# Tuning a nanobody against a Flavobacteriaceae DUF6438 protein

A lysine projects from a strand of the target, flanked by a histidine and a tyrosine, so that a positive charge sits among aromatic rings. The target is a DUF6438 domain-containing protein from Flavobacteriaceae, and the sequence here may be one domain of it.

Target sequence: MKKLICMSLILLYGSCAAQKEVLLDNQNLKFGLSKTRCLGKCPVYHFKVYENGDMVYHGIENVDKEGTHMLKLSSAEMEELEQAFTKIGFKSLELPRKGVIRDMPFTILTFEGKKLRYQPGGSTKELKNLVLRIEEMIVGKIGV

The binder is a nanobody (VHH) of 112 residues.

Starting sequence: EVQLVESGGGLVQAGGSLRLSCVASGIDVLFDDLAWYRQPPGNERDWVATIELGSIKYADSVKGRFTVSRDNAKNTLYLQMNSLEPEDTATYYCWDDDNEIWGQGTLVTVSS

All structures and changes in binding described here come from computer prediction, and none is measured. Numbering runs sequentially along each chain, without an antibody scheme.

At the start, binder D33 in CDR1 forms salt bridges with that lysine, target K48, and with target K115, while binder F31 rests against target H46, V56, H58 and T68. In CDR2, binder L53 lies against target K48. In CDR3, binder D97 and E100 pair with target R117. Each mutant is compared with the template, meaning the best design so far.

## 1. G54L and D98R

What do G54L and D98R together do to binding? They reduce predicted binding, so the starting design remains the template.

Binder G54 in CDR2 grazes target residues L24 to Q27 and Y50, and binder D98 in CDR3 rests against target I108. The mutant cannot be placed with confidence. An arginine may be unwelcome near target K115, but the effects of the two mutations cannot be separated.

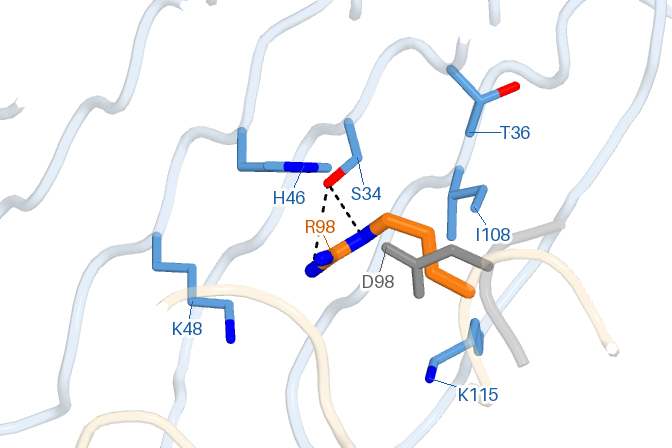
D98R is shown near target T36, I108 and K115, with the old side chain gray, the new one orange and target residues blue. Only one of the repeated predictions is pictured each time, with dashes for its possible hydrogen bonds; the discussion ignores those that don't recur across predictions.

## 2. D32L and D33N

Do D32L and D33N give better affinity than the template has? No, predicted affinity is poorer, and neither is kept.

In CDR1, binder D32 hydrogen-bonds to target H46, and binder D33 pairs with target K48 and K115. No reliable arrangement emerges for the mutant. Losing the charge between the lysines is a plausible cause, although D33N is not tested alone.

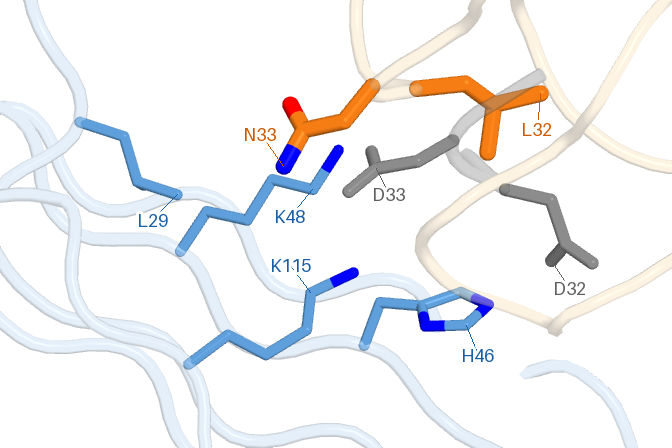
D32L and D33N are shown with target L29, H46, K48 and K115.

## 3. G26Q

Is G26Q expected to increase affinity? Yes, an increase is expected, and this mutant becomes the template.

Binder position 26 in CDR1 makes a backbone hydrogen bond to target R37 both before and after, so the contacts do not explain the gain. Glutamine allows fewer backbone conformations than glycine and may steady the loop.

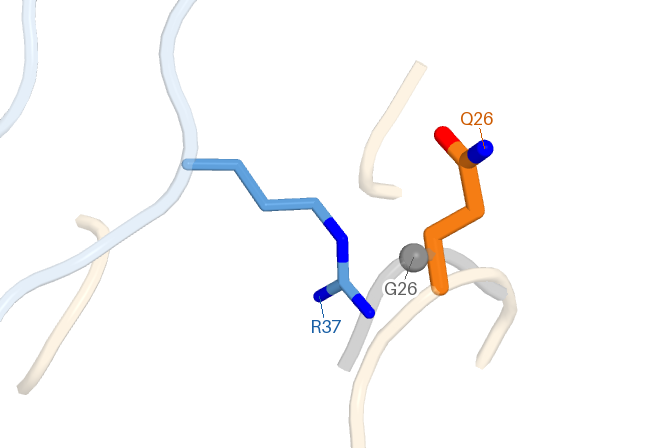
G26Q is shown beside target R37.

## 4. G54D

True or false: does the G54D mutant bind less tightly than the template? True, it is predicted to bind far less tightly, and it is discarded.

Binder G54 only brushes target L24 and Q27, and with aspartate there the nanobody finds no convincing position. This target loop carries an acid of its own, D25, so repulsion between like charges is a reasonable inference.

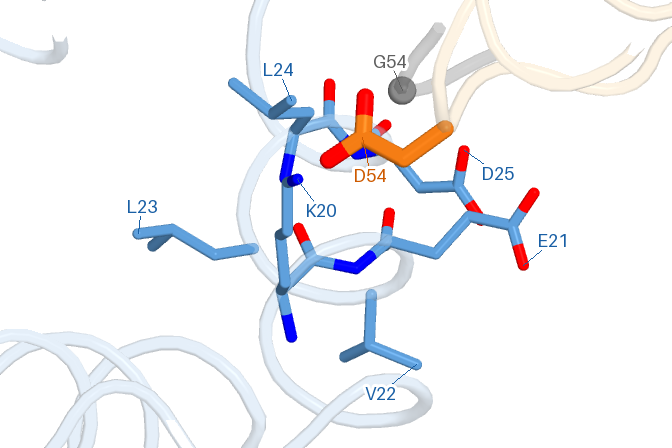
G54D, laid onto the earlier design's pose, is shown with target K20 through D25.

## 5. L53M and D98I

Is the effect of L53M with D98I on affinity positive, negative or null? It is predicted to be strongly negative, and the template stands.

Binder L53 lies against target L24 and K48 and makes a backbone hydrogen bond to target Y50, while binder D98 touches target I108. The mutant's contacts are too uncertain to read. It gives up both a branched side chain and an acid near a basic patch, and either change could be responsible.

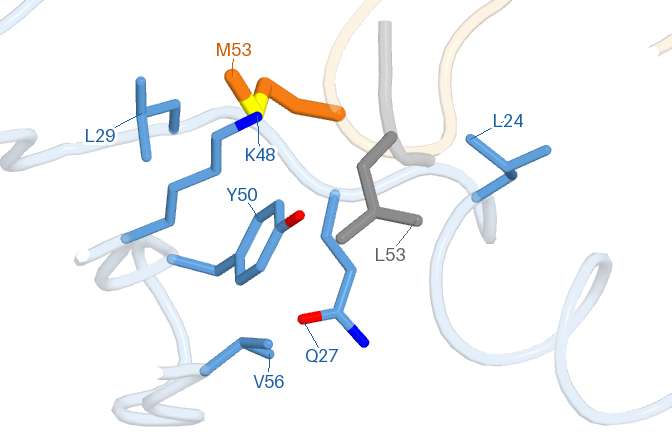
L53M is shown among target L24, K48, Y50 and V56.

## 6. G54R

Is G54R predicted to improve on the template? Yes, by a large margin, and it joins G26Q in the new template.

Where glycine hardly reaches the target, binder R54 lies against target L23, Q27, Y50 and D54. It forms salt bridges with target D25 and D54, and its backbone hydrogen-bonds to the backbone of target D25 and N26. A long, positive side chain appears well matched to these acids.

Its neighbours adjust too. Binder E52 gains a salt bridge to target K48, along with a hydrogen bond and packing against target Y50. Binder L53 loses its contact with target L24 and its backbone bond to target Y50.

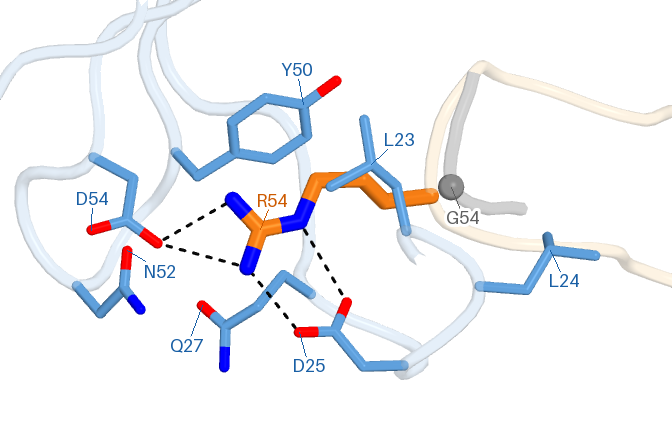
G54R is shown with target L23, D25, Q27, Y50 and D54.

## 7. L53Y

What is the consequence of L53Y for binding? Predicted binding is greatly reduced, so leucine stays.

Binder L53 now nestles against target K48 and V56, whereas the tyrosine mutant has no dependable placement. A larger, rigid ring with a polar tip probably fits this spot less well than a compact aliphatic side chain.

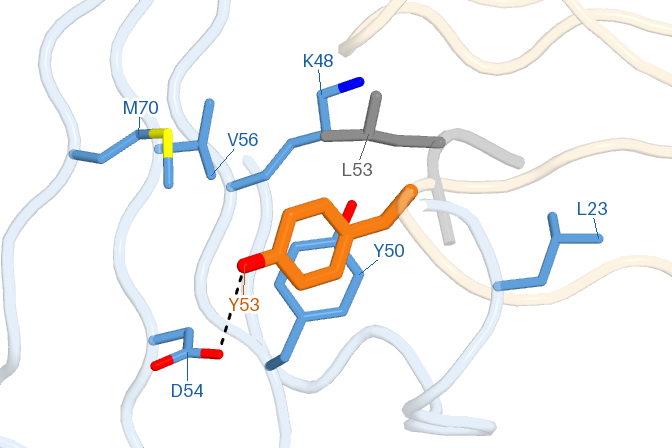
L53Y is shown with target K48, Y50, V56 and M70.

## 8. D32N

Does D32N give the nanobody better affinity? No, computed affinity is about equal, and the template is unchanged.

Binder N32 keeps the hydrogen bond that aspartate makes to target H46, which suggests that the charge is dispensable. Elsewhere, binder E100 loses its packing against target F106 at no evident cost.

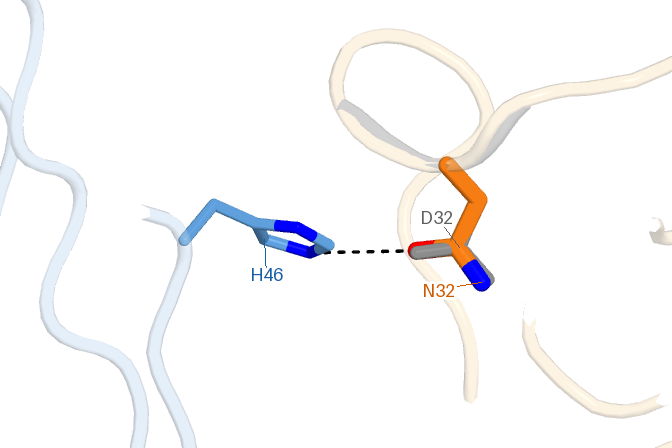
D32N is shown beside target H46.

## 9. D97E

Is D97E expected to raise affinity? No, little change is expected, and the template keeps D97.

Either acid at this CDR3 position forms salt bridges with target K115 and R117 and a backbone hydrogen bond to the latter. The longer glutamate adds packing against target K115, but binder D98 loses its own salt bridge to that lysine. The gain and loss may cancel.

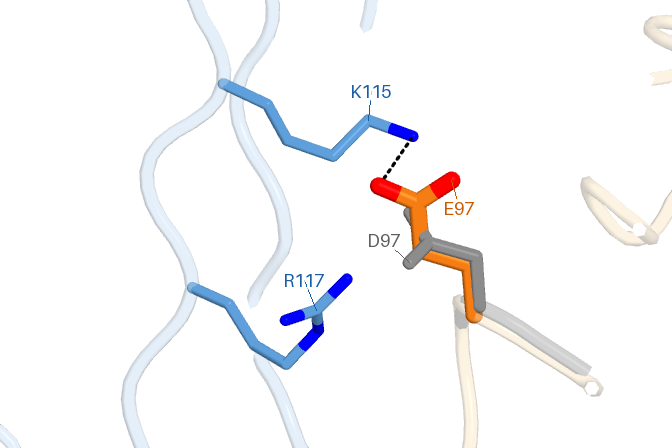
D97E is shown with target K115 and R117.

## 10. F31N and E100Q

True or false: do F31N and E100Q together weaken binding? True, modelled binding is far weaker, and both are dropped.

Binder F31 sits against target H46 and H58. Binder E100 lies against target F106 and R117 and forms a salt bridge with that arginine. The mutant, which lacks both the ring and the charge, yields no trustworthy complex. This pair alone cannot show which loss matters more.

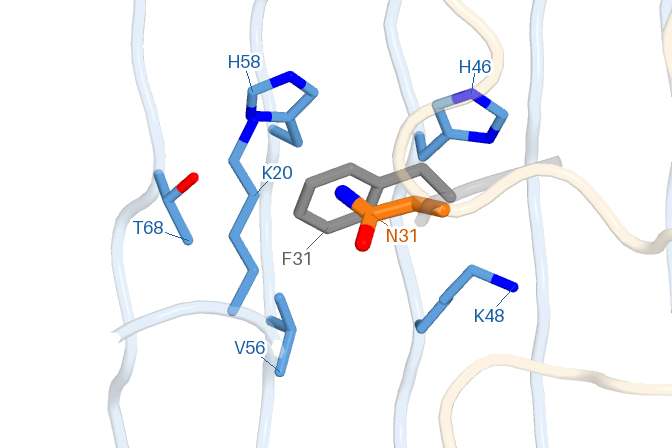
F31N, laid onto the earlier design's pose, is shown with target H46, V56, H58 and T68.

## 11. D32S

Is the effect of D32S on affinity positive, negative or null? It is roughly null in the prediction, and serine is not adopted.

The shorter binder S32 loses the hydrogen bond to target H46 and finds no lasting partner, so that bond seems to matter little. In CDR3, binder D98 gains a backbone hydrogen bond to target R117, while binder N99 and E100 lose their packing against target T36 and F106, respectively.

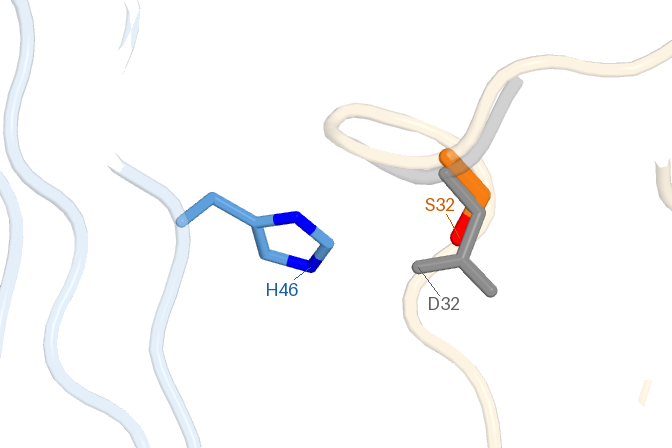
D32S is shown beside target H46.

## 12. I27V

Is I27V predicted to be an improvement? No, it is roughly equal, and isoleucine stays.

Binder I27 in CDR1 just skims target R37, and the smaller valine makes no persistent contact. Binder F31 picks up a backbone hydrogen bond to target K48. Trimming so marginal a side chain apparently costs little.

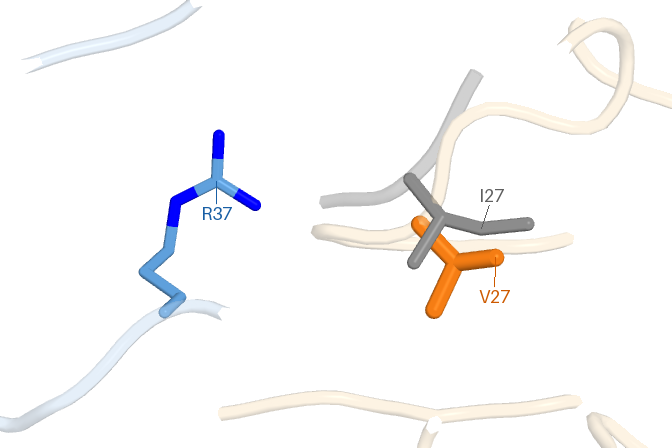
I27V is shown near target R37.

## 13. L30E

How does L30E affect binding? Predicted binding is essentially unaltered, and the template is retained.

Binder L30 in CDR1 has no consistent partner. Glutamate lightly touches target V22, and binder R54 also gains contact with that valine. The new acid forms no salt bridge, which may be why it adds nothing.

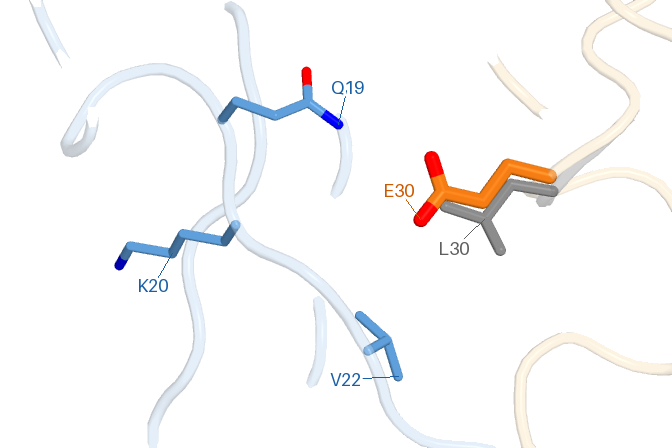
L30E is shown with target Q19, K20 and V22.

## 14. F31Y

Does F31Y give better affinity than the template has? No, predicted affinity is far poorer, and phenylalanine stays.

The ring of binder F31 presses against target H46 and H58. Adding just a hydroxyl leaves the nanobody without a well-defined binding position. The patch may lack room for the extra group, or may bury it without a suitable hydrogen-bond partner.

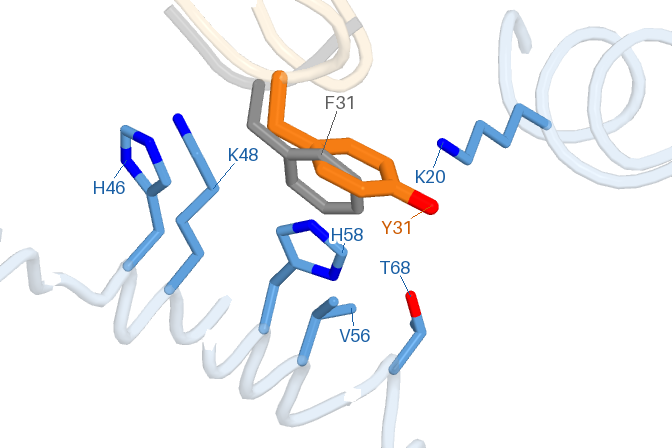
F31Y, laid onto the earlier design's pose, is shown with target H46, V56, H58 and T68.

## 15. Q26Y and F31Q

Are Q26Y and F31Q together expected to increase affinity? No, a large decrease is expected, and neither is carried forward.

In the template, binder Q26 makes its backbone bond to target R37, and binder F31 meets target H46 and H58. The mutant cannot be positioned reliably. Losing phenylalanine is a likely cause, given the other results at binder position 31, but Q26Y may contribute.

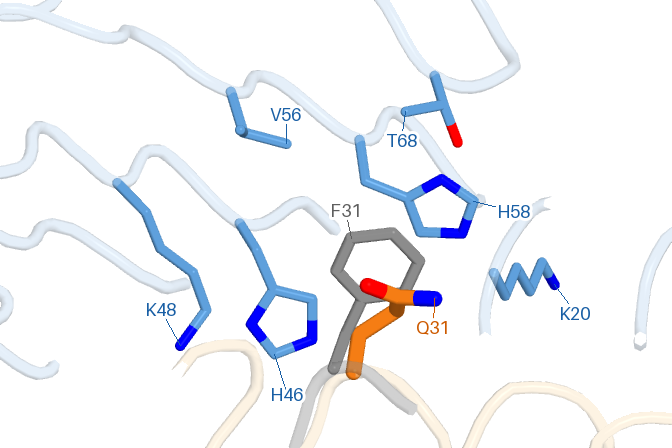
F31Q, laid onto the earlier design's pose, is shown with target H46, K48 and H58.

## 16. E52Y

True or false: does E52Y loosen binding? True, it is predicted to loosen it greatly, so glutamate stays.

Binder E52 forms a salt bridge with target K48, and it both touches and hydrogen-bonds to target Y50. How the mutant would sit is unresolved. Tyrosine cannot supply the charge, and its bulk may also disturb the fit of CDR2.

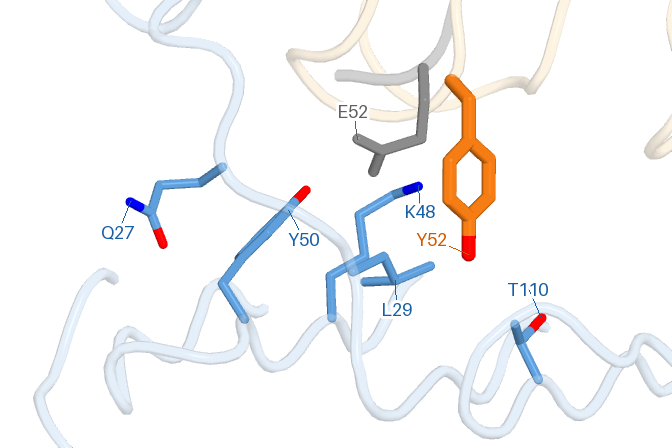
E52Y, laid onto the earlier design's pose, is shown with target L29, K48 and Y50.

## 17. D32N and E100L

Is the effect of D32N with E100L on affinity positive, negative or null? The predicted effect is positive, and both enter the template.

Binder N32 preserves the hydrogen bond to target H46. Binder L100 gives up the salt bridge to target R117 but still lies against that residue and target F106. Since D32N alone makes little difference on the same template, E100L probably supplies the gain, though the two could cooperate. Leucine plausibly suits the phenyl ring and the hydrocarbon stem of the arginine better than an acid does.

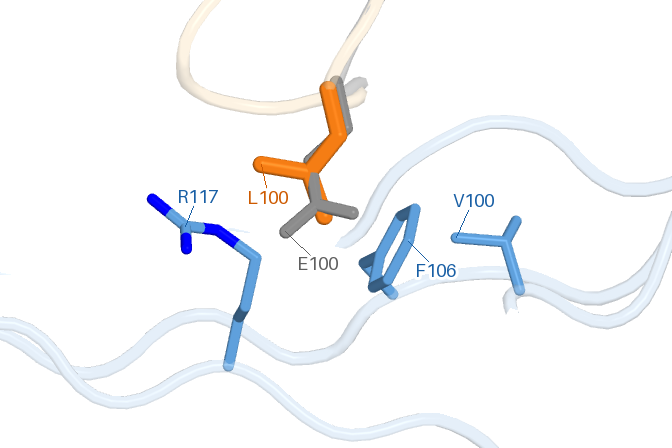
E100L is shown with target V100, F106 and R117.

## 18. L30M and L53F

Are L30M and L53F together predicted to improve on the template? No, they are a step backward, and neither is kept.

Binder M30 reaches target V22, where leucine has no stable contact. Binder F53 keeps the contacts of L53 with target K48 and V56 and adds target V22, Y50 and M70. Binder I56 also gains a backbone hydrogen bond to target N26. These added contacts do not explain the decline. The ring may strain the fit, as suspected for L53Y, but neither mutation is isolated.

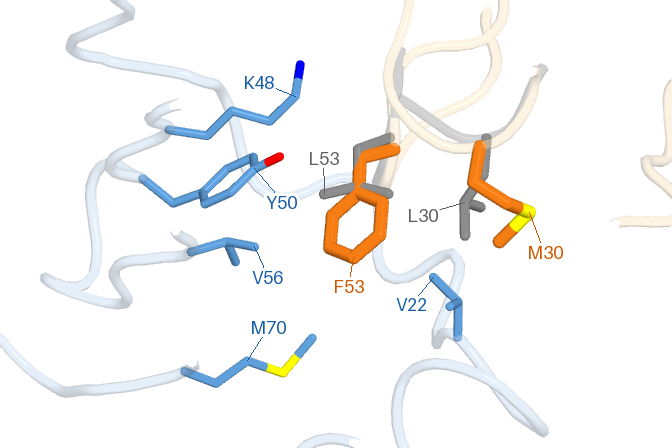
L30M and L53F are shown with target V22, K48, Y50, V56 and M70.

## What this target wants from a binder

The best design is mutant 17, which carries G26Q, D32N, G54R and E100L. It is predicted to bind far better than the starting nanobody, and its interface is modelled with confidence.

Final sequence: EVQLVESGGGLVQAGGSLRLSCVASQIDVLFNDLAWYRQPPGNERDWVATIELRSIKYADSVKGRFTVSRDNAKNTLYLQMNSLEPEDTATYYCWDDDNLIWGQGTLVTVSS

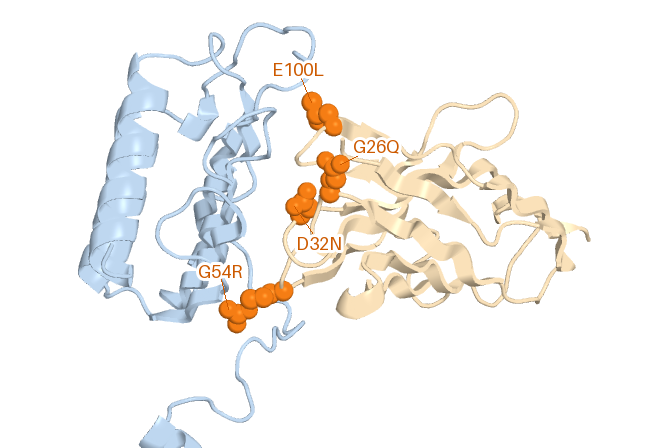
The whole final complex is shown with the target pale blue, the binder pale orange and the side chains that differ from the start as orange spheres.

The predictions favor charges matched to each part of the site. Arginine at binder position 54, facing target D25 and D54, gives the largest gain. Acids suit the basic patches: binder E52 pairs with target K48, binder D33 with target K48 and K115, and binder D98 with target K115. Either aspartate or glutamate serves at binder position 97, opposite target K115 and R117.

For packing, they favor binder F31 against target H46 and H58, binder L53 against target K48 and V56, and probably binder L100 against target F106 and R117. Glutamine is preferred to glycine at binder position 26, while binder positions 27, 30 and 32 tolerate the single mutations tried.

On the binder, the predictions argue against aspartate at position 54, tyrosine at position 52, aromatic rings at position 53, and replacing F31, even with tyrosine. They also caution against removing the acids at positions 33 and 98, although that evidence comes only from paired mutations.